# Redesigning a minibinder against a NinX family protein

Our target was a NinX family phage protein from Chromobacterium haemolyticum.

Target sequence: MEMNGIETPTLTGAALDYAVAVASGQKNPQPGLDGGCVVSHGHTLHRFCPSTEWAHGGPLLDKFAVSVTPLSDAQWRAEEFITHETALGDEYLVATMRCIVMAELGQIVKVPEQLCRRDST

Starting binder: QRRRRRRLLEEEEEDEYDDDYEQLKLMLLQMLVEAIEEARKNNGELSKEEKEDILTTHFYYFYQENPESFEDEEEFMEMYENFMSLAQ

Co-folded model of the target and the binder:
């Protein structure tokens, strides 16, 4: 599986979700059939979309102490309590998830090439 | 069922058996992801029905050629249905 080095502040979509899976210790994160990230939960594979689905992202907010401040109508700033790492995003969960990845994995992360593809739809 | 009972009786083999099944599942997922990517390159964006057809074809072919990879048809169907839900 080919991996790309990606700057954490630029992560979006499935690439961001994958990086969050790694940062949060999810089991067997990898590309799924619909171009998203999947993880193992028990013996079943599940979609993992913490940057867009509150049901997936919400538990991570409890695990990682992150504060989020709106900077404008279209920009949010997240800060992790322990490390003081920060990130920006155009949505609450995007800023938050980038911040988690920055705090746990750092400035550059390796992401499967399949998840770095621009969605043409 | 039979898989659980066997695991209780053969603890060390249970661990190795679980790893083998998990590796099969991950291998099949990667194979199908690559098959869908190849089809997209050749034919353009695929409908959900087209993705499901690719999945069904590859899963049934694999089962036909490797029936021993699954304990029984019920185990095969469980994995197949998990993958179908991911293609949706």
């Amino acid at each position: 599986m080919e991996m790309n080095g990606i700057e954490t502040p630029t992560l979006t979509g499935a690439a961001l979700d994958y990086a969050v899976a790694v940062a949060s210790g999810q089991k067997n994160p990898q590309p799924g059939l619909d171009g998203g990230c999947v993880v193992s939960h028990g013996h079943t594979l599940h979609r993992f979309c913490p940057s867009t689905e509150w049901a997936h992202g919400g538990p991570l907010l409890d695990k990682f102490a992150v504060s989020v401040t709106p900077l404008s109508d279209a920009q949010w700033r997240a800060e992790e309590f322990i490390t003081h790492e920060t990130a920006l995003g155009d949505e609450y969960l995007v800023a938050t998830m980038r911040c988690i990845v920055m705090a746990e994995l750092g400035q550059i992360v390796k992401v499967p090439e399949q998840l770095c593809r621009r969605d043409s739809t | 069922q039979r898989r659980r009972r066997r695991r209780l009786l053969e603890e060390e083999e249970e661990d190795e058996y679980d790893d083998d099944y998990e590796q099969l599942k991950l291998m099949l997922l990667q194979m199908l992801v690559e098959a869908i990517e190849e089809a997209r390159k050749n034919n353009g964006e695929l409908s959900k029905e087209e993705k499901e057809d690719i999945l069904t074809t590859h899963f049934y072919y694999f089962y036909q050629e490797n029936p021993e990879s699954f304990e029984d048809e019920e185990e095969f169907m469980e994995m197949y249905e998990n993958f179908m839900s991911l293609a949706q």

Every structure here was modeled, so take each effect on binding as a prediction, not a measurement.

## Candidate 1

We began with three binder swaps: E45T, N82L and L86W. Glu45 grazed target Ser120, Asn82 hydrogen-bonded to the backbone of target Leu45, and Leu86 lay against target Val38, Leu45 and His46.

The set was predicted to be severely damaging, and no reliable pose emerged. Leucine's side chain cannot hydrogen-bond, and tryptophan may have been too bulky.

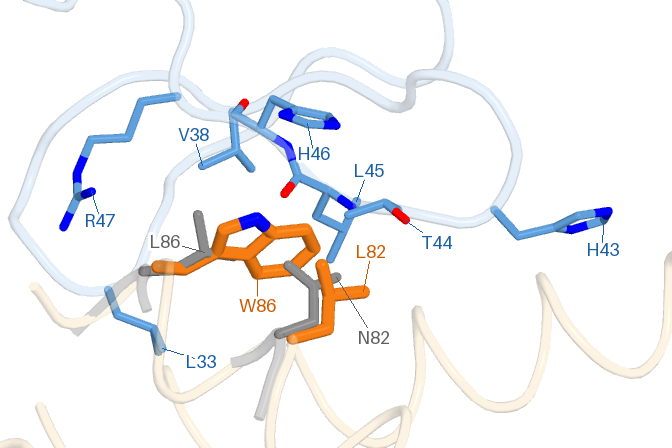
L86W and N82L overlaid on the parent's pose near target Leu45 and His46, with old side chains gray, new ones orange and target residues blue. Only one of the repeated predictions is pictured each time, with dashes for its possible hydrogen bonds; the text counts only contacts that most of the models share.

## Candidate 2

Next came I36H, E37Y and R40K. Ile36 rested on target Leu33, while Glu37 and Arg40 lay near target Arg117.

The calculation strongly disfavored this candidate, leaving its placement uncertain. Histidine perhaps made a poor partner for Leu33, and lysine kept a positive charge at position 40.

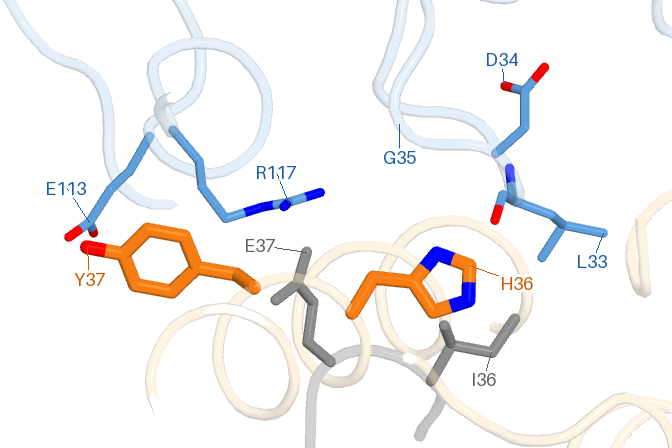
E37Y and I36H overlaid on the parent's pose near target Leu33 and Arg117.

## Candidate 3

Now consider R40W, F83Y and Q88Y. Arg40 faced the like charge of target Arg117, Phe83 touched target Leu33 and Leu45, and Gln88 brushed target Arg47.

This underperformed badly in silico. Trp40 settled against Arg117, but Tyr83 lost Leu33, and binder Lys25 lost Leu45. Tyrosine's hydroxyl may have unsettled that hydrophobic patch.

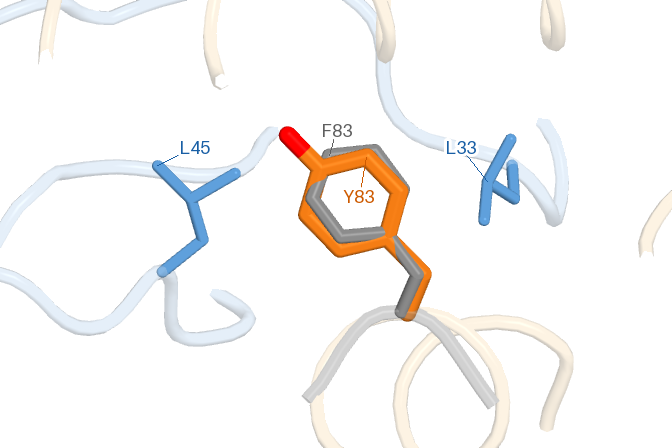
F83Y beside target Leu33 and Leu45.

## Candidate 4

Here the swaps were T57M, N82Q and A87L. Thr57 had no lasting target contact, Asn82 bonded to the target's Leu45 backbone, and Ala87 touched target Leu33.

The result was computed to be highly unfavorable, with no dependable pose. Glutamine's extra length could have misplaced the hydrogen bond.

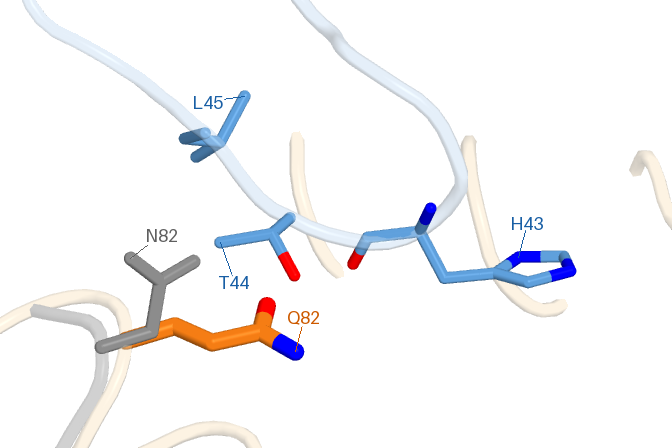
N82Q overlaid on the parent's pose near target Thr44 and Leu45.

## Candidate 5

This candidate combined E37Q, R40Q and A87L. Glu37 and Arg40 sat near target Arg117, and Ala87 met target Leu33.

It was predicted to be advantageous and became the parent sequence. Gln37 reached target Gln114, Gln40 made no stable contact, and binder Leu86 joined Leu87 on Leu33, although backbone hydrogen bonds to target Arg47 disappeared. Less repulsion and fuller hydrophobic packing plausibly outweighed that loss.

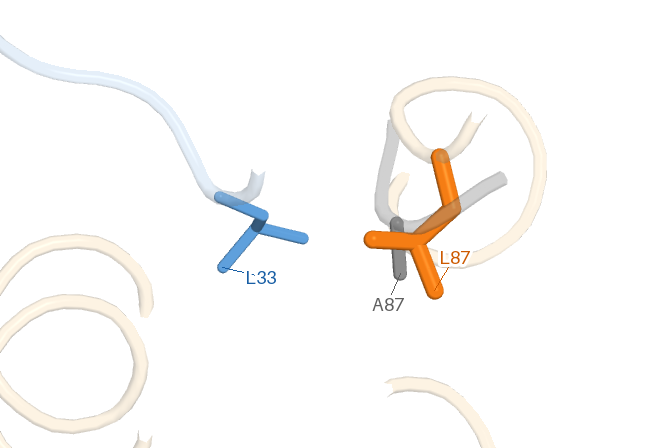
A87L beside target Leu33.

## Candidate 6

Then came L26I, L32V and K51A. Leu26 leaned on target Asn28, Leu32 skimmed target Leu33, and Lys51 lightly touched target Leu33 and Asp34.

These were heavily disfavored by the calculation. Yet Ile26 added target Gln30, and Val32 sat closer against Leu33. Ala51 lost touch with the target, and binder Gln88 left target Arg47, but the contacts hardly explained so large a drop.

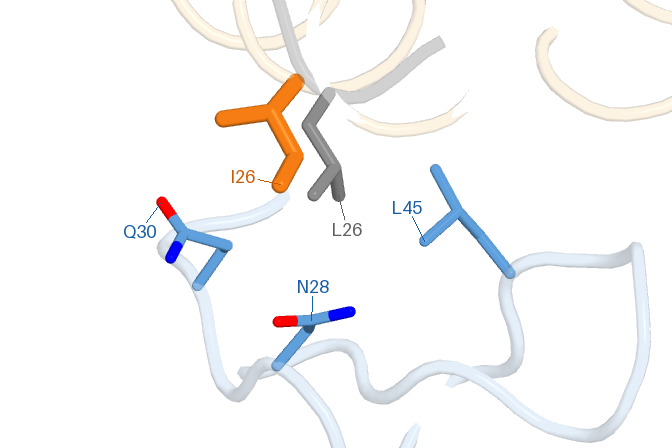
L26I beside target Asn28 and Gln30.

## Candidate 7

Take L26H, L86D and L87I together. Leu26 touched target Asn28, Leu86 nestled among target Leu33, Val38, Leu45 and His46, and Leu87 met Leu33.

The predicted damage was severe, and the model found no convincing pose. Burying aspartate's charge among largely hydrophobic neighbors was the likeliest problem.

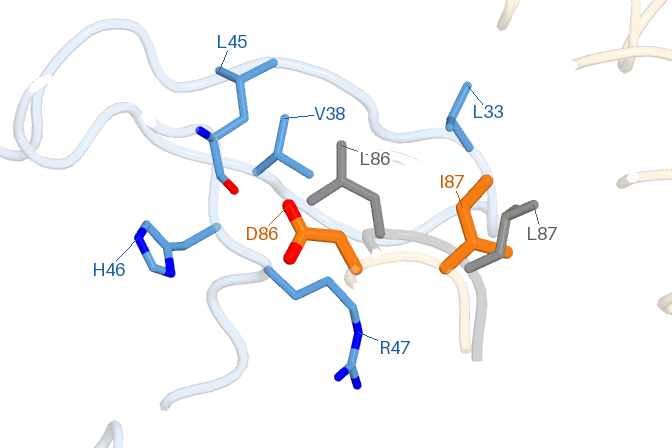
L86D and L87I overlaid on the parent's pose near target Leu33, Val38 and Leu45.

## Candidate 8

The next swaps were E22Y, L32F and F83E. Glu22 grazed target Ser40, Gly42 and His43, Leu32 brushed target Leu33, and Phe83 covered Leu33 and target Leu45.

In silico, this fell far below the parent sequence and lacked a trustworthy pose. Glutamate probably suited those two leucines poorly, though either new ring could also have interfered.

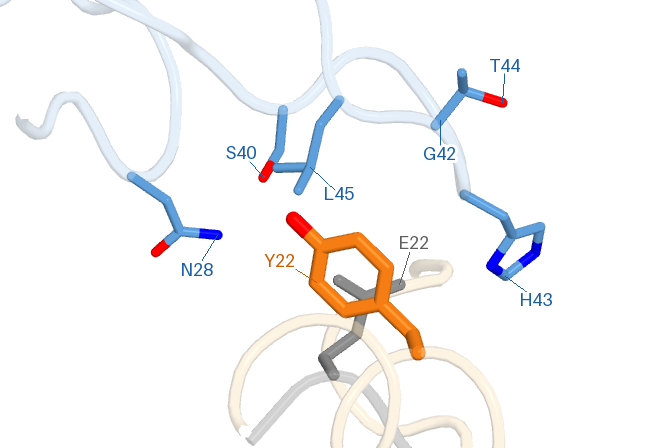
E22Y overlaid on the parent's pose near target Ser40 and His43.

## Candidate 9

L32F and F83E returned, now with N82L. Leu32 and Phe83 bordered target Leu33, and Asn82 bonded to the target's Leu45 backbone.

The combination was computed to be very unfavorable, again without a reliable pose. It may have sacrificed both hydrophobic packing and a hydrogen bond, but no swap was isolated.

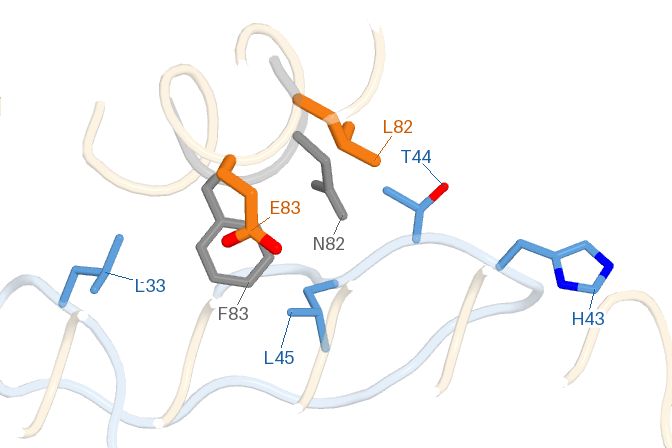
N82L and F83E overlaid on the parent's pose near target Leu33 and Leu45.

## Candidate 10

Now look at D15F, L29H and Y60F. Only Leu29 steadily touched the target, at Gln30 and Leu33.

The calculation favored this candidate, making it the parent sequence. His29 kept both contacts, reached target Leu45 and hydrogen-bonded to Gln30. A ring that can both pack and bond plausibly suited this mixed surface. Neither new phenylalanine engaged the target, although indirect contributions remained possible.

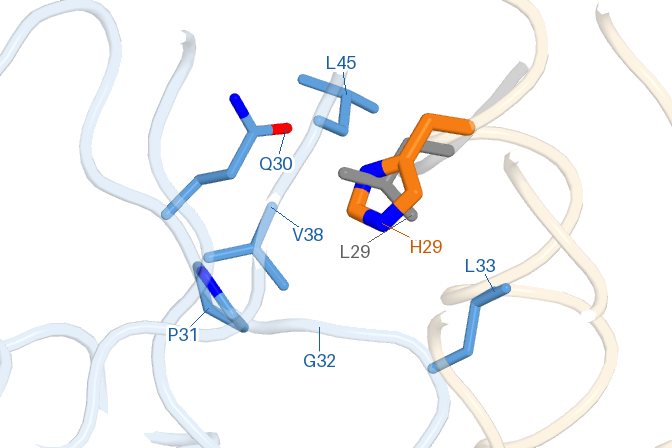
L29H beside target Gln30, Leu33 and Leu45.

## Candidate 11

We move to R7E, E12F and K25L. Arg7 and Glu12 had no persistent contacts. Lys25 touched target Leu45 and hydrogen-bonded to the backbone of target His43.

This outperformed the parent sequence in silico and replaced it. Leu25 gave up the bond but lay along target His43, Thr44 and Leu45, while binder Gln37 left target Gln114. The broader packing may explain the gain, though the other two swaps, still without contacts, could have helped.

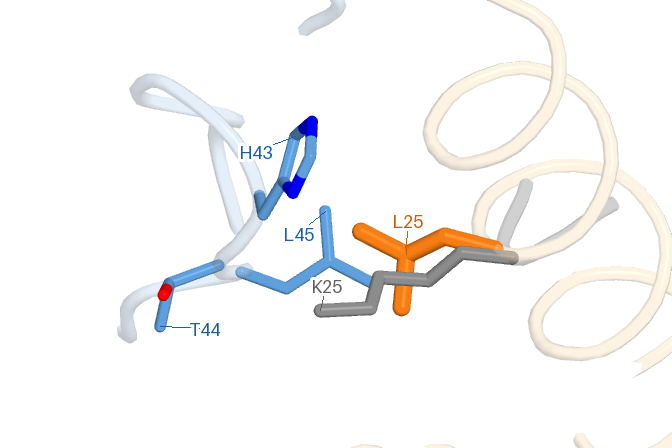
K25L beside target His43, Thr44 and Leu45.

## Candidate 12

Here we had Y21H, L26I and E75Q. Tyr21 rested on target His43, Leu26 on target Asn28, and Glu75 had no regular partner.

The swaps were predicted to be tolerated, without a gain, so the parent sequence stayed. His21 added a hydrogen bond to His43, and Ile26 kept Asn28. Similar packing probably accounted for the similar result.

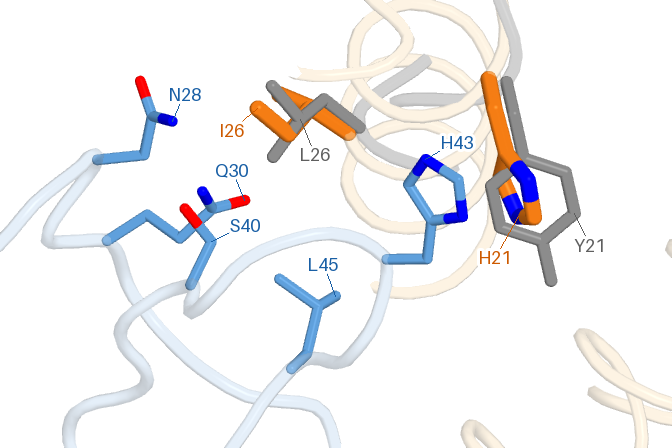
L26I and Y21H near target Asn28 and His43.

## Candidate 13

R5L, R6E and E13G changed residues near the binder's amino terminus, none in steady contact with the target.

The computed effect was neutral, and the swaps were not kept. The new residues also stayed clear of the target. Elsewhere, binder Phe15 gained target Gln30 and binder Leu86 lost target Val38, shifts that may have balanced out.

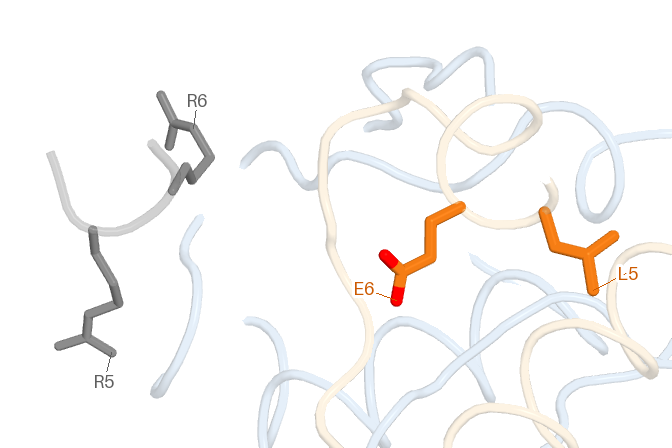
R5L and R6E, with the parent overlaid on the new pose and no target residue close enough to draw.

## Candidate 14

Consider Q1S, E22D and L32V. Gln1 had no stable contact, Glu22 formed a salt bridge with target Lys27 and a hydrogen bond with target Ser40, and Leu32 skimmed target Leu33.

The calculation rated this level with the parent sequence, which remained. The shorter Asp22 bonded to target His43 instead, perhaps compensating for its lost partners, and Val32 pressed against Leu33.

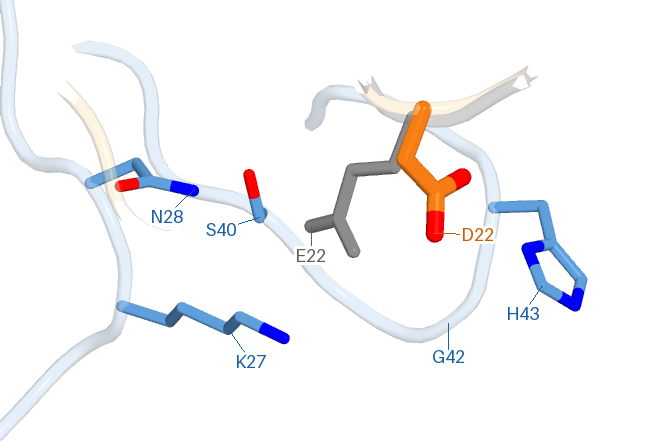
E22D near target Lys27, Ser40 and His43.

## Candidate 15

R5L and R6E reappeared, with K51M. Neither arginine held the target, while Lys51 brushed target Leu33 and Asp34.

This was predicted to be deeply damaging, with no credible pose. Since R5L and R6E had been tolerated alongside E13G, suspicion fell on K51M. Candidate 6 had also removed this lysine, and its other swaps later proved tolerable. The positive charge may have complemented Asp34, although such light contact left the reason uncertain.

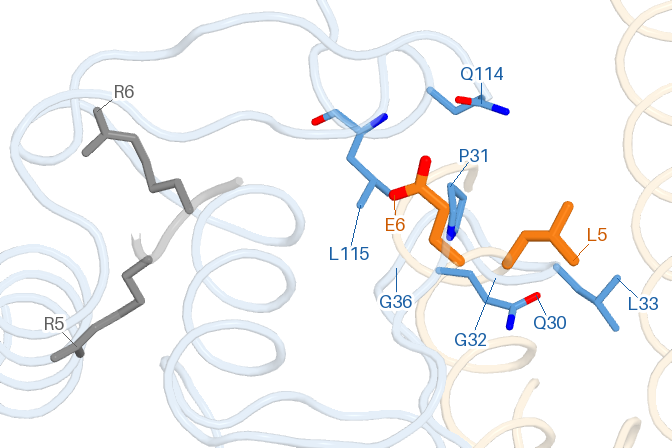
R6E and R5L overlaid on the parent's pose, with target residues including Gln30, Leu33 and Gln114.

## Candidate 16

This candidate carried Y17N, L25F and L26S. Tyr17 lacked steady contacts, Leu25 lay along target His43, Thr44 and Leu45, and Leu26 touched target Asn28.

It was strongly disfavored by the calculation and could not be placed reliably. Phenylalanine may have crowded position 25, while serine offered little packing surface.

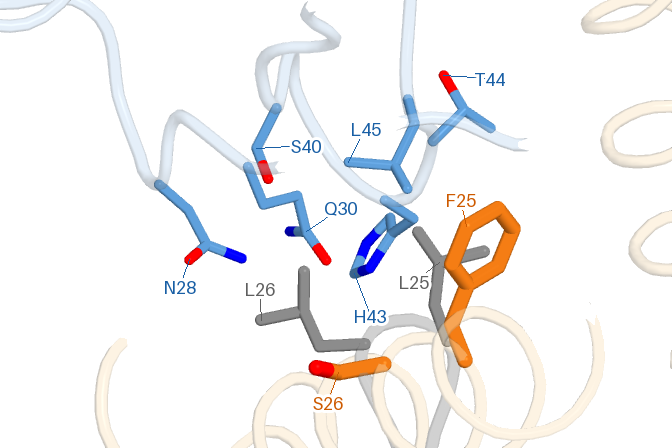
L25F and L26S overlaid on the parent's pose near target Asn28, His43 and Leu45.

## The final design and its lessons

Candidate 11 was the best overall, carrying R7E, E12F, D15F, K25L, L29H, E37Q, R40Q, Y60F and A87L. It was predicted to be far more favorable than the start, with a confidently modeled interface.

Final binder: QRRRRRELLEEFEEFEYDDDYEQLLLMLHQMLVEAIQEAQKNNGELSKEEKEDILTTHFFYFYQENPESFEDEEEFMEMYENFMSLLQ

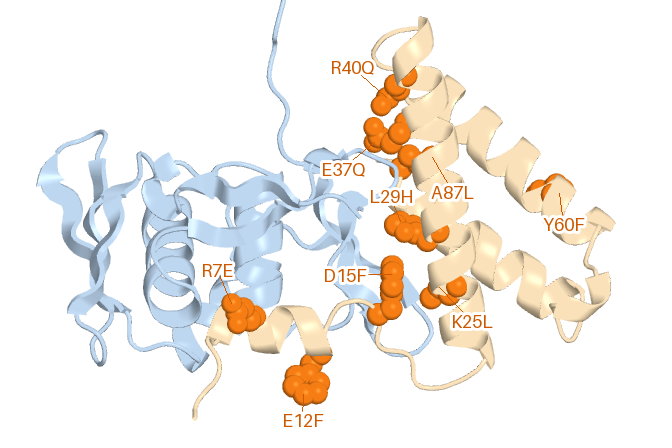
The final complex, with the target pale blue, the binder pale orange and side chains that differ from the start as orange spheres.

So what did this target want? The predictions favored hydrophobic cover around its Leu33 and Leu45, supplied by binder Leu25, Val33, Ile36, Leu86 and Leu87. They also favored polar groups with specific partners: binder His29 with target Gln30, and binder Asn82 with the target's Leu45 backbone.

At the edge, acidic binder residues Asp18 and Glu22 paired with target Lys27. There was some latitude nearby, with histidine tolerated at binder position 21, aspartate at 22 and isoleucine at 26.

Most swaps came in groups, so the warnings are inferences. The predictions favored keeping binder Lys51, Asn82 and Phe83, and a small neutral or polar replacement such as glutamine for Arg40. They argued against charges at binder positions 83 and 86, and against bulky rings at 25, 32 and 86.